# A nanobody against the putative transcriptional regulator PdtaR

The starting design was a nanobody (VHH) modelled against the putative transcriptional regulatory protein PdtaR of *Palleronia abyssalis*, with its loops and part of its framework gathered around a target helix.

Target sequence: MQGKRILLVEDDTLIAMDIAMSLQDQGYTVSGPVRNEAEAFDLLTRETPDIAILDVHLGRDTDSFGIAKELRHRNIPLFFLTGYSEATIDVPDTLVGTTRLGKPVATKHLLRTIEAELAD

Starting design: QVQLQESGGGLVQAGDSLRLSCAASGRSISSYYMGWFRQAPGKEREFVAASSTFGLIYDSVKGRFTISRNNAKNTVYLQMNSLKPEDTAVYYCVAFERSSLFSSSLQGLSVYWGQGTQVTVSS

A model of the two together, with the target as the first chain:
Amino acid sequence: MQGKRILLVEDDTLIAMDIAMSLQDQGYTVSGPVRNEAEAFDLLTRETPDIAILDVHLGRDTDSFGIAKELRHRNIPLFFLTGYSEATIDVPDTLVGTTRLGKPVATKHLLRTIEAELAD
Amino acid sequence: QVQLQESGGGLVQAGDSLRLSCAASGRSISSYYMGWFRQAPGKEREFVAASSTFGLIYDSVKGRFTISRNNAKNTVYLQMNSLKPEDTAVYYCVAFERSSLFSSSLQGLSVYWGQGTQVTVSS
């Protein structure tokens, strides 16, 4: 599990840095972080992450579902972080069953989820 | 509370190097993740670099900038090489308290900022 490469998709750079630095303290390598679909697709032309963590909302009425679909096509495990704990988010049919963690999320819970997804 | 003061900015030519310093007081920098952000006129503040075991450098400056720290001097540095006009900005030192929770807003994130130092790169 340590030494694995994590793609982090988060549009707020301070939030992204907090998560990325916490993951690096645990021995993970962080790809990106990237803020949007264009940056994510560009990064995927150069790297293959072992797992991706996607914030559902990327600001300005955009979401991460296009990125998630591409990751699924590449057989890269992923899960979502959402700022909404209620089931008000309509996910595309191809993404039903993808793990979602409601923010705020404890660091230890995030790490356990990463390990669980990588074990599958 | 940690207090941060940047220095080392100035006017330079494209291709030049600069080293920025961030002197901390009040608390040891060893208690924080330390980093640099920058803000160009009319643009949003953007991440530049942060210090951890492996370092985290924003892709657009990768290979040109290096972050380092000297815990004994309570100081963080940003070495900037091969400067370009697009690097012109106010550079801010930042200290992050480590978080046990990740939220959708900055309200739960303890971030301490310096006052900034101007870097101007002429072509």

Residues are numbered sequentially along each chain, not by an antibody scheme. The binder's Phe37, Phe47, Ala50, Phe96 and Leu106 covered the helix's hydrophobic face, including Leu14, Met17 and Met21. Binder Tyr33, Ser52 and Arg98 met its polar end at Gln24 and Asp25, while CDR3 also ran alongside target Pro104 to Thr107.

All structures and binding outcomes here were computed, and none was measured. Each mutant was built on the incumbent, the best design so far, and its mutations were kept only if it improved on that design.

## CDR2 and the middle of CDR3

F54K/Y58I changed Phe54, which grazed target Gln24, and Tyr58, which hydrogen-bonded to target Arg35. The predicted outcome was no change in binding. Lys54 bonded to the backbone of target Asp25, and Ile58 lay against target Ala20, Met21 and Gln24, perhaps offsetting the lost Arg35 bond.

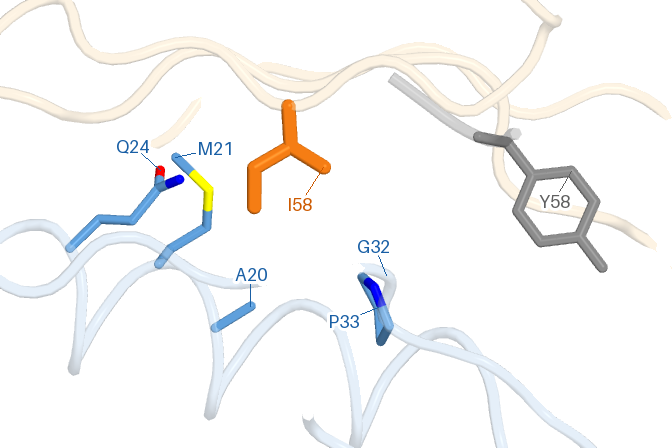
Y58I near target Ala20, Met21 and Gln24, with the old binder laid onto the new pose, the old side chain gray, the new one orange and target residues blue. Throughout, dashed lines are the polar contacts of just the one model drawn; some don't hold up in repeat predictions, and the text doesn't count them.

F102G removed a ring nestled among target Asp18, Ile19, Ser22, Val105, Thr107 and Leu110, from a residue whose backbone paired with that of Val105. The mutant was predicted to bind more loosely than the incumbent. Gly102 could not be placed reliably, suggesting that the ring had anchored the loop.

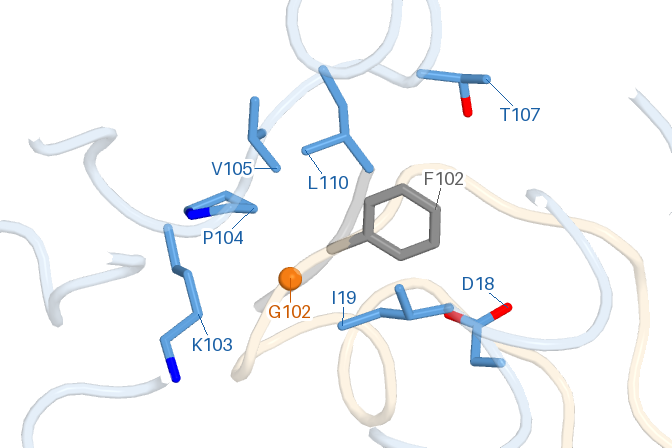
F102G amid target Asp18, Ile19, Val105, Thr107 and Leu110.

Y33I/L101I replaced Tyr33, which touched target Met21 and hydrogen-bonded to Asp25, and Leu101, which covered target Pro104 to Ala106. Set against the incumbent, its modelled binding was indistinguishable. Ile33 met target Met17 and Met21, and Ile101 kept only Pro104. New hydrophobic contact may have balanced the losses.

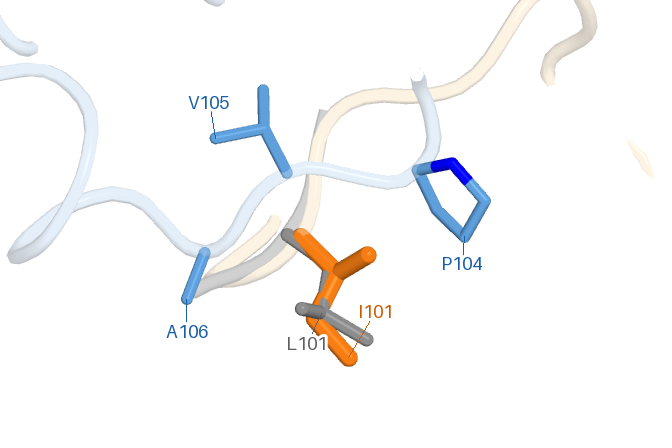
L101I beside target Pro104, Val105 and Ala106.

S105T added a methyl group to a serine that brushed target Ile15. Predicted binding stayed put. Thr105 was just as peripheral, so the methyl probably buried little surface.

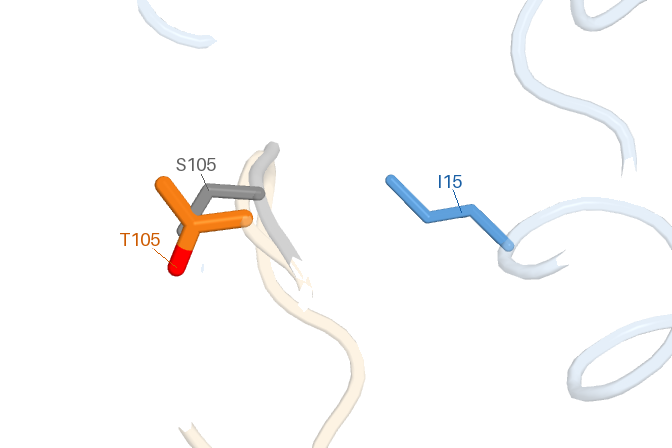
S105T beside target Ile15.

S103R put a long cation in place of a serine skimming target Ile15, Lys103 and Pro104. The computed result was unchanged engagement. Arg103 made the same faint contacts and apparently found no acidic partner.

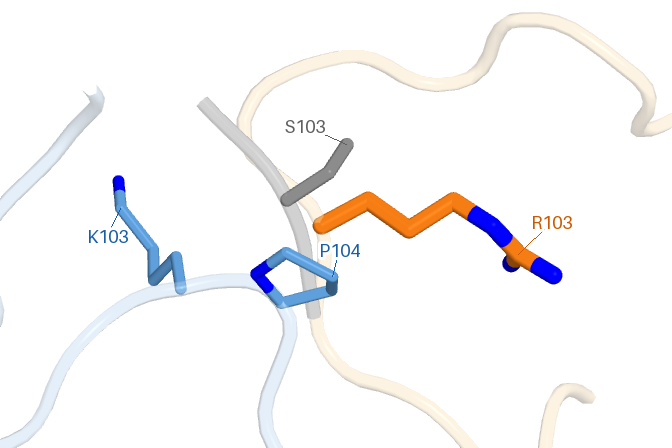
S103R near target Lys103 and Pro104.

## The target helix and the Pro104 loop

Y33H/L106M altered Tyr33, over target Met21 and Asp25, and Leu106, against target Leu14 and Ile15. Predicted affinity was on par with the incumbent's. His33 kept Met21 but lost Asp25, while Met106 retained the leucine's partners. The tyrosine's hydrogen bond again looked dispensable.

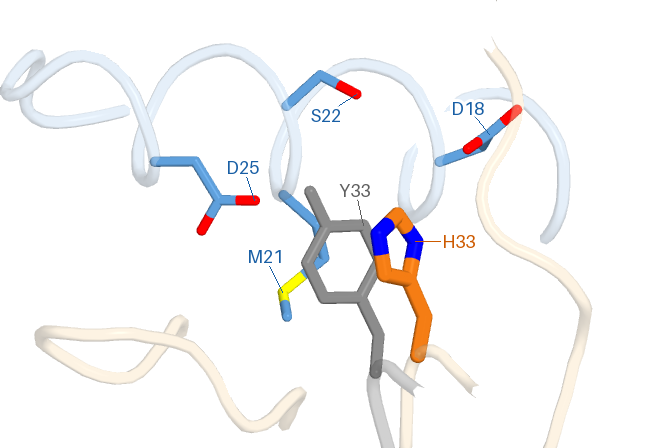
Y33H near target Asp18, Met21, Ser22 and Asp25.

Y58R/L101Y exchanged the tyrosine bonded to target Arg35 and the leucine spanning target Pro104 to Ala106. Its modelled binding could not be told from the incumbent's. Arg58 sat near the like-charged Arg35, and Tyr101 reached only Ala106. The contacts did not explain why this carried no evident cost.

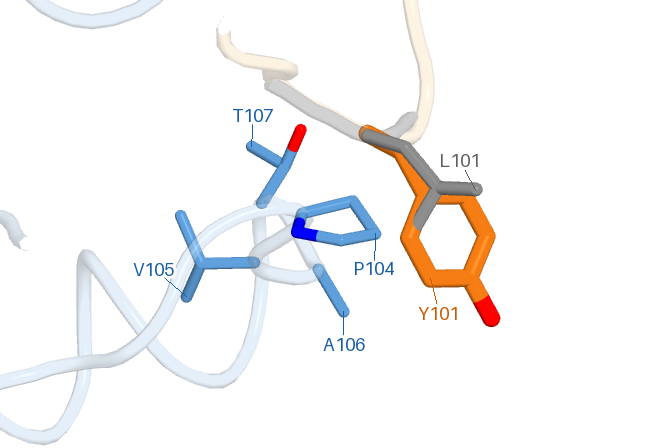
L101Y alongside target Pro104 to Thr107.

L101G stripped away that same leucine's side chain. Expected binding held steady. Gly101 made no lasting contact and the pose shifted, costing backbone hydrogen bonds to target Thr107 but bringing binder Leu106 against target Ile19. With isoleucine and tyrosine also tolerated, this side chain seemed to matter little.

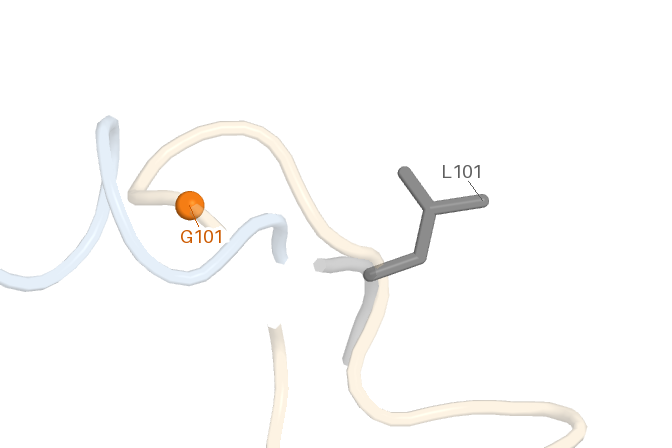
L101G, with the old binder laid onto the new pose and no target residue close enough to draw.

F96L, still made on the starting design, trimmed a CDR3 ring resting on target Leu14 and Met17. The predicted outcome was an improvement, and the mutant became the incumbent. Leu96 touched target Asp18, while binder Phe47 reached target Thr13 and binder Val111 reached target Leu14. The smaller side chain may have let its neighbours settle closer to the helix.

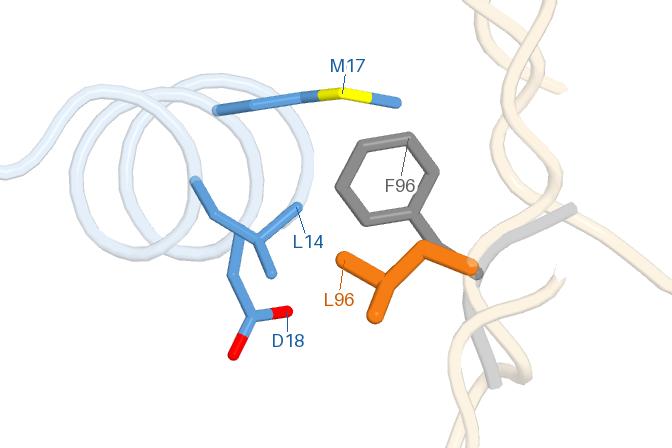
F96L beside target Leu14, Met17 and Asp18.

## The helix's polar end

Y33R/F54D changed Tyr33, on target Met21 and Asp25, and Phe54, which now leaned on Asp25 too. The mutant was predicted to bind about as tightly as the incumbent. Arg33 formed salt bridges with target Asp18 and Asp25, whereas Asp54 found no stable partner. The mutations may have cancelled, or the cost of desolvating charges may have absorbed the gain.

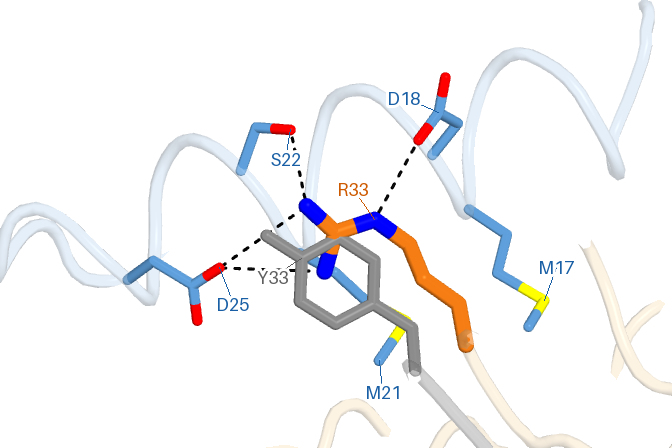
Y33R among target Met17, Asp18, Met21, Ser22 and Asp25.

F54S alone replaced the ring lying on target Asp25. Compared with the incumbent, its computed binding was superior, and it was carried forward with F96L. Ser54 hydrogen-bonded to target Gln24, and binder Leu96 gained contact with target Met17. A small neutral hydroxyl plausibly suited this polar edge, though lysine and aspartate had been tried only alongside other mutations.

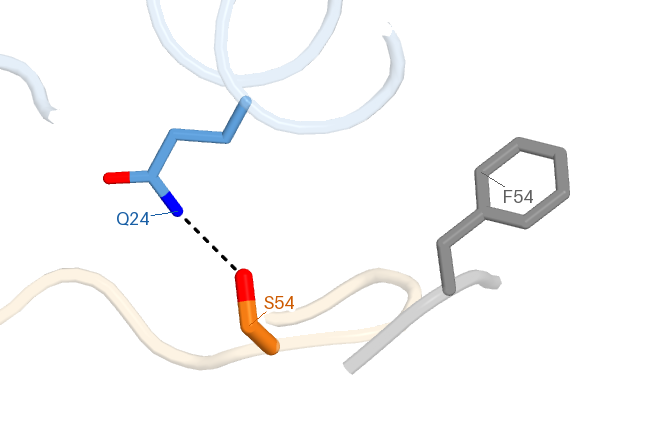
F54S beside target Gln24, with the old binder laid onto the new pose.

## The flanks of CDR3 and CDR2

S103D placed an acid where serine lightly touched target Ile15, Lys103 and Pro104. Predicted binding went down. Asp103 held no persistent contact, and distant hydrogen bonds disappeared, from binder Ser54 to target Gln24 and from binder Tyr58 to target Glu39. Since arginine had been tolerated earlier, negative charge was a likelier culprit than size, although the contacts revealed no direct repulsion.

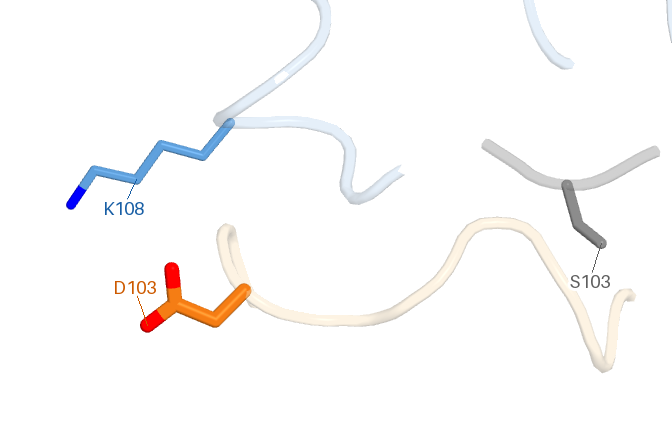
S103D near target Lys108, with the old binder laid onto the new pose.

S52G/R98L removed Ser52, which touched target Met21 and bonded to Asp25, and Arg98, which hydrogen-bonded to target Ser22 and Thr107. The modelled outcome was no change. Gly52 scarcely reached Met21 and Leu98 lost regular contact with the target. Those bonds were perhaps worth little more than bonds to water.

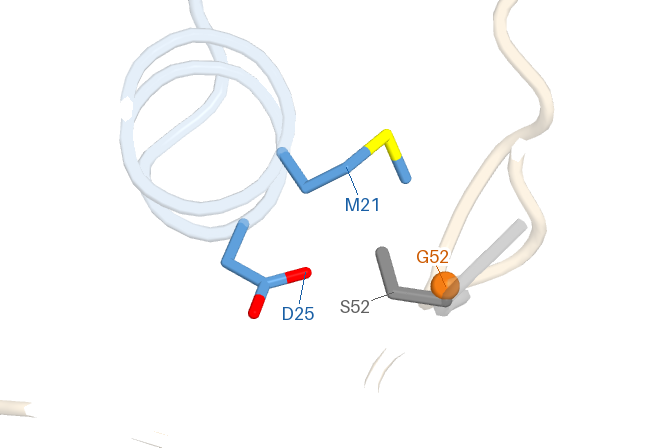
S52G near target Met21 and Asp25.

S105R lengthened the serine at the edge of target Ile15. Expected affinity was level with the incumbent's. Arg105 still only grazed Ile15, and gains elsewhere, including a backbone hydrogen bond between binder Thr53 and target Asp25, apparently added little.

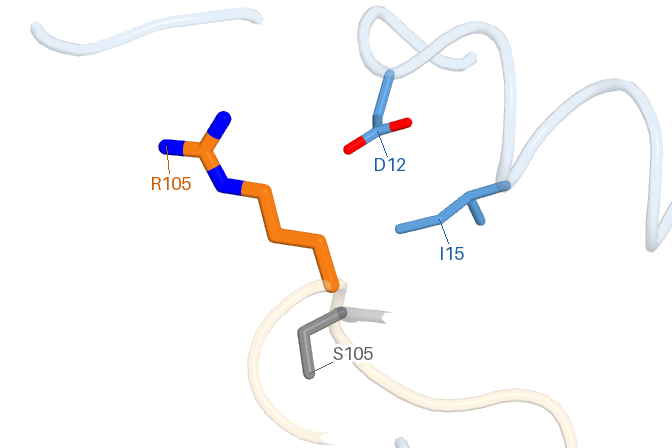
S105R near target Asp12 and Ile15.

S104T added a branch to a serine lying against target Lys103. Its predicted binding matched the incumbent's. Thr104 made only glancing contact with target Ile15, Lys103 and Pro104, suggesting that the serine's closer fit had mattered little.

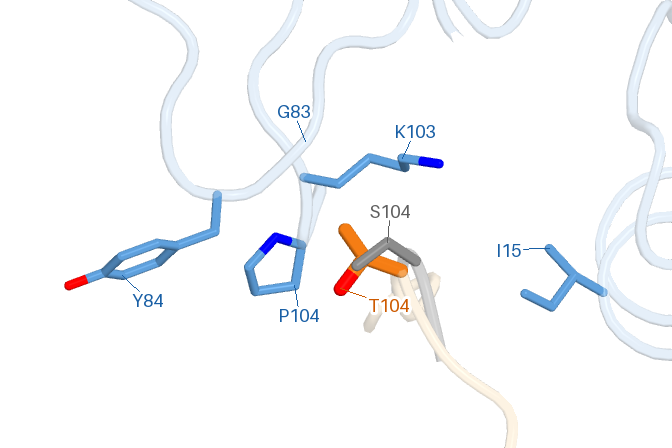
S104T among target Ile15, Gly83, Tyr84, Lys103 and Pro104.

G55S/L109R changed Gly55, by then just brushing target Gln24, and Leu109, which rested against target Asp18. Computed binding went up, and both mutations joined the incumbent. Ser55 made a backbone hydrogen bond with Gln24, and Arg109 formed a salt bridge with Asp18, although binder Leu96 lost target Met17. Giving the carboxylate a cation in place of a hydrocarbon plausibly helped, but neither mutation was tested alone.

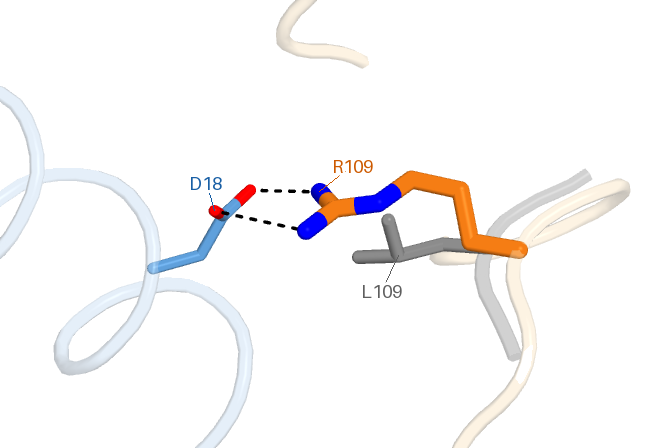
L109R beside target Asp18.

S105T was made again on this new incumbent, where Ser105 still skirted target Ile15. The prediction was no change in engagement, and the mutation was dropped. Thr105 remained marginal, consistent with the other substitutions there.

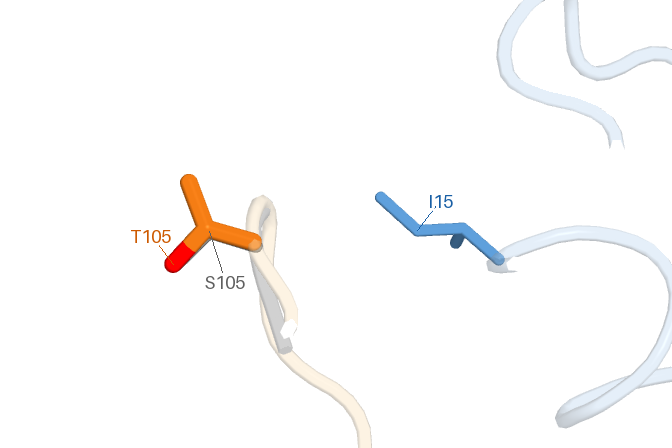
S105T next to target Ile15.

## The whole interface

The best design was F54S/G55S/F96L/L109R. It was predicted to bind far better than the start, and its interface was modelled with confidence.

Final design: QVQLQESGGGLVQAGDSLRLSCAASGRSISSYYMGWFRQAPGKEREFVAASSTSSLIYDSVKGRFTISRNNAKNTVYLQMNSLKPEDTAVYYCVALERSSLFSSSLQGRSVYWGQGTQVTVSS

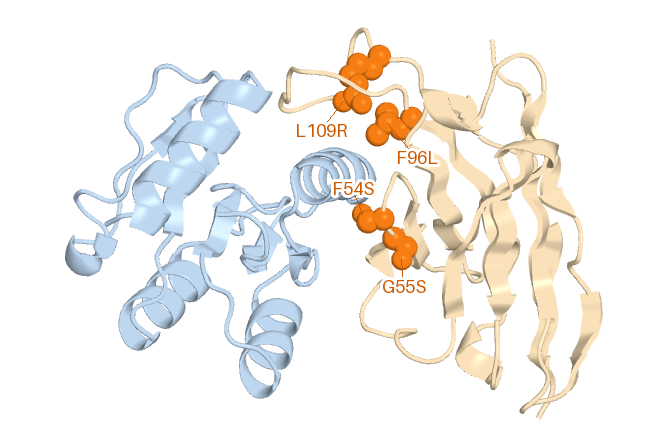
The final complex, with the target pale blue, the binder pale orange and the side chains of F54S/G55S/F96L/L109R as orange spheres.

The predictions favored keeping a large hydrophobic anchor, binder Phe102, between the target's helix and its Val105 to Leu110 stretch. Binder Phe37, Phe47, Ala50 and Leu106 covered the helix's nonpolar face in both the starting and final models, though of these only position 106 was varied. Within that face, leucine was preferred to phenylalanine at binder position 96.

Around this core, the models favored polar partners for polar target residues: serine at binder position 54 for Gln24 and, as a pair, serine at 55 for Gln24 with arginine at 109 for Asp18. Binder positions 33, 52, 58, 98, 101, 104 and 105 accepted the changes tried, often in pairs, without predicted gain, even when new salt bridges appeared. The changes to avoid, by these predictions, were removing the binder's ring at 102 and placing aspartate at 103.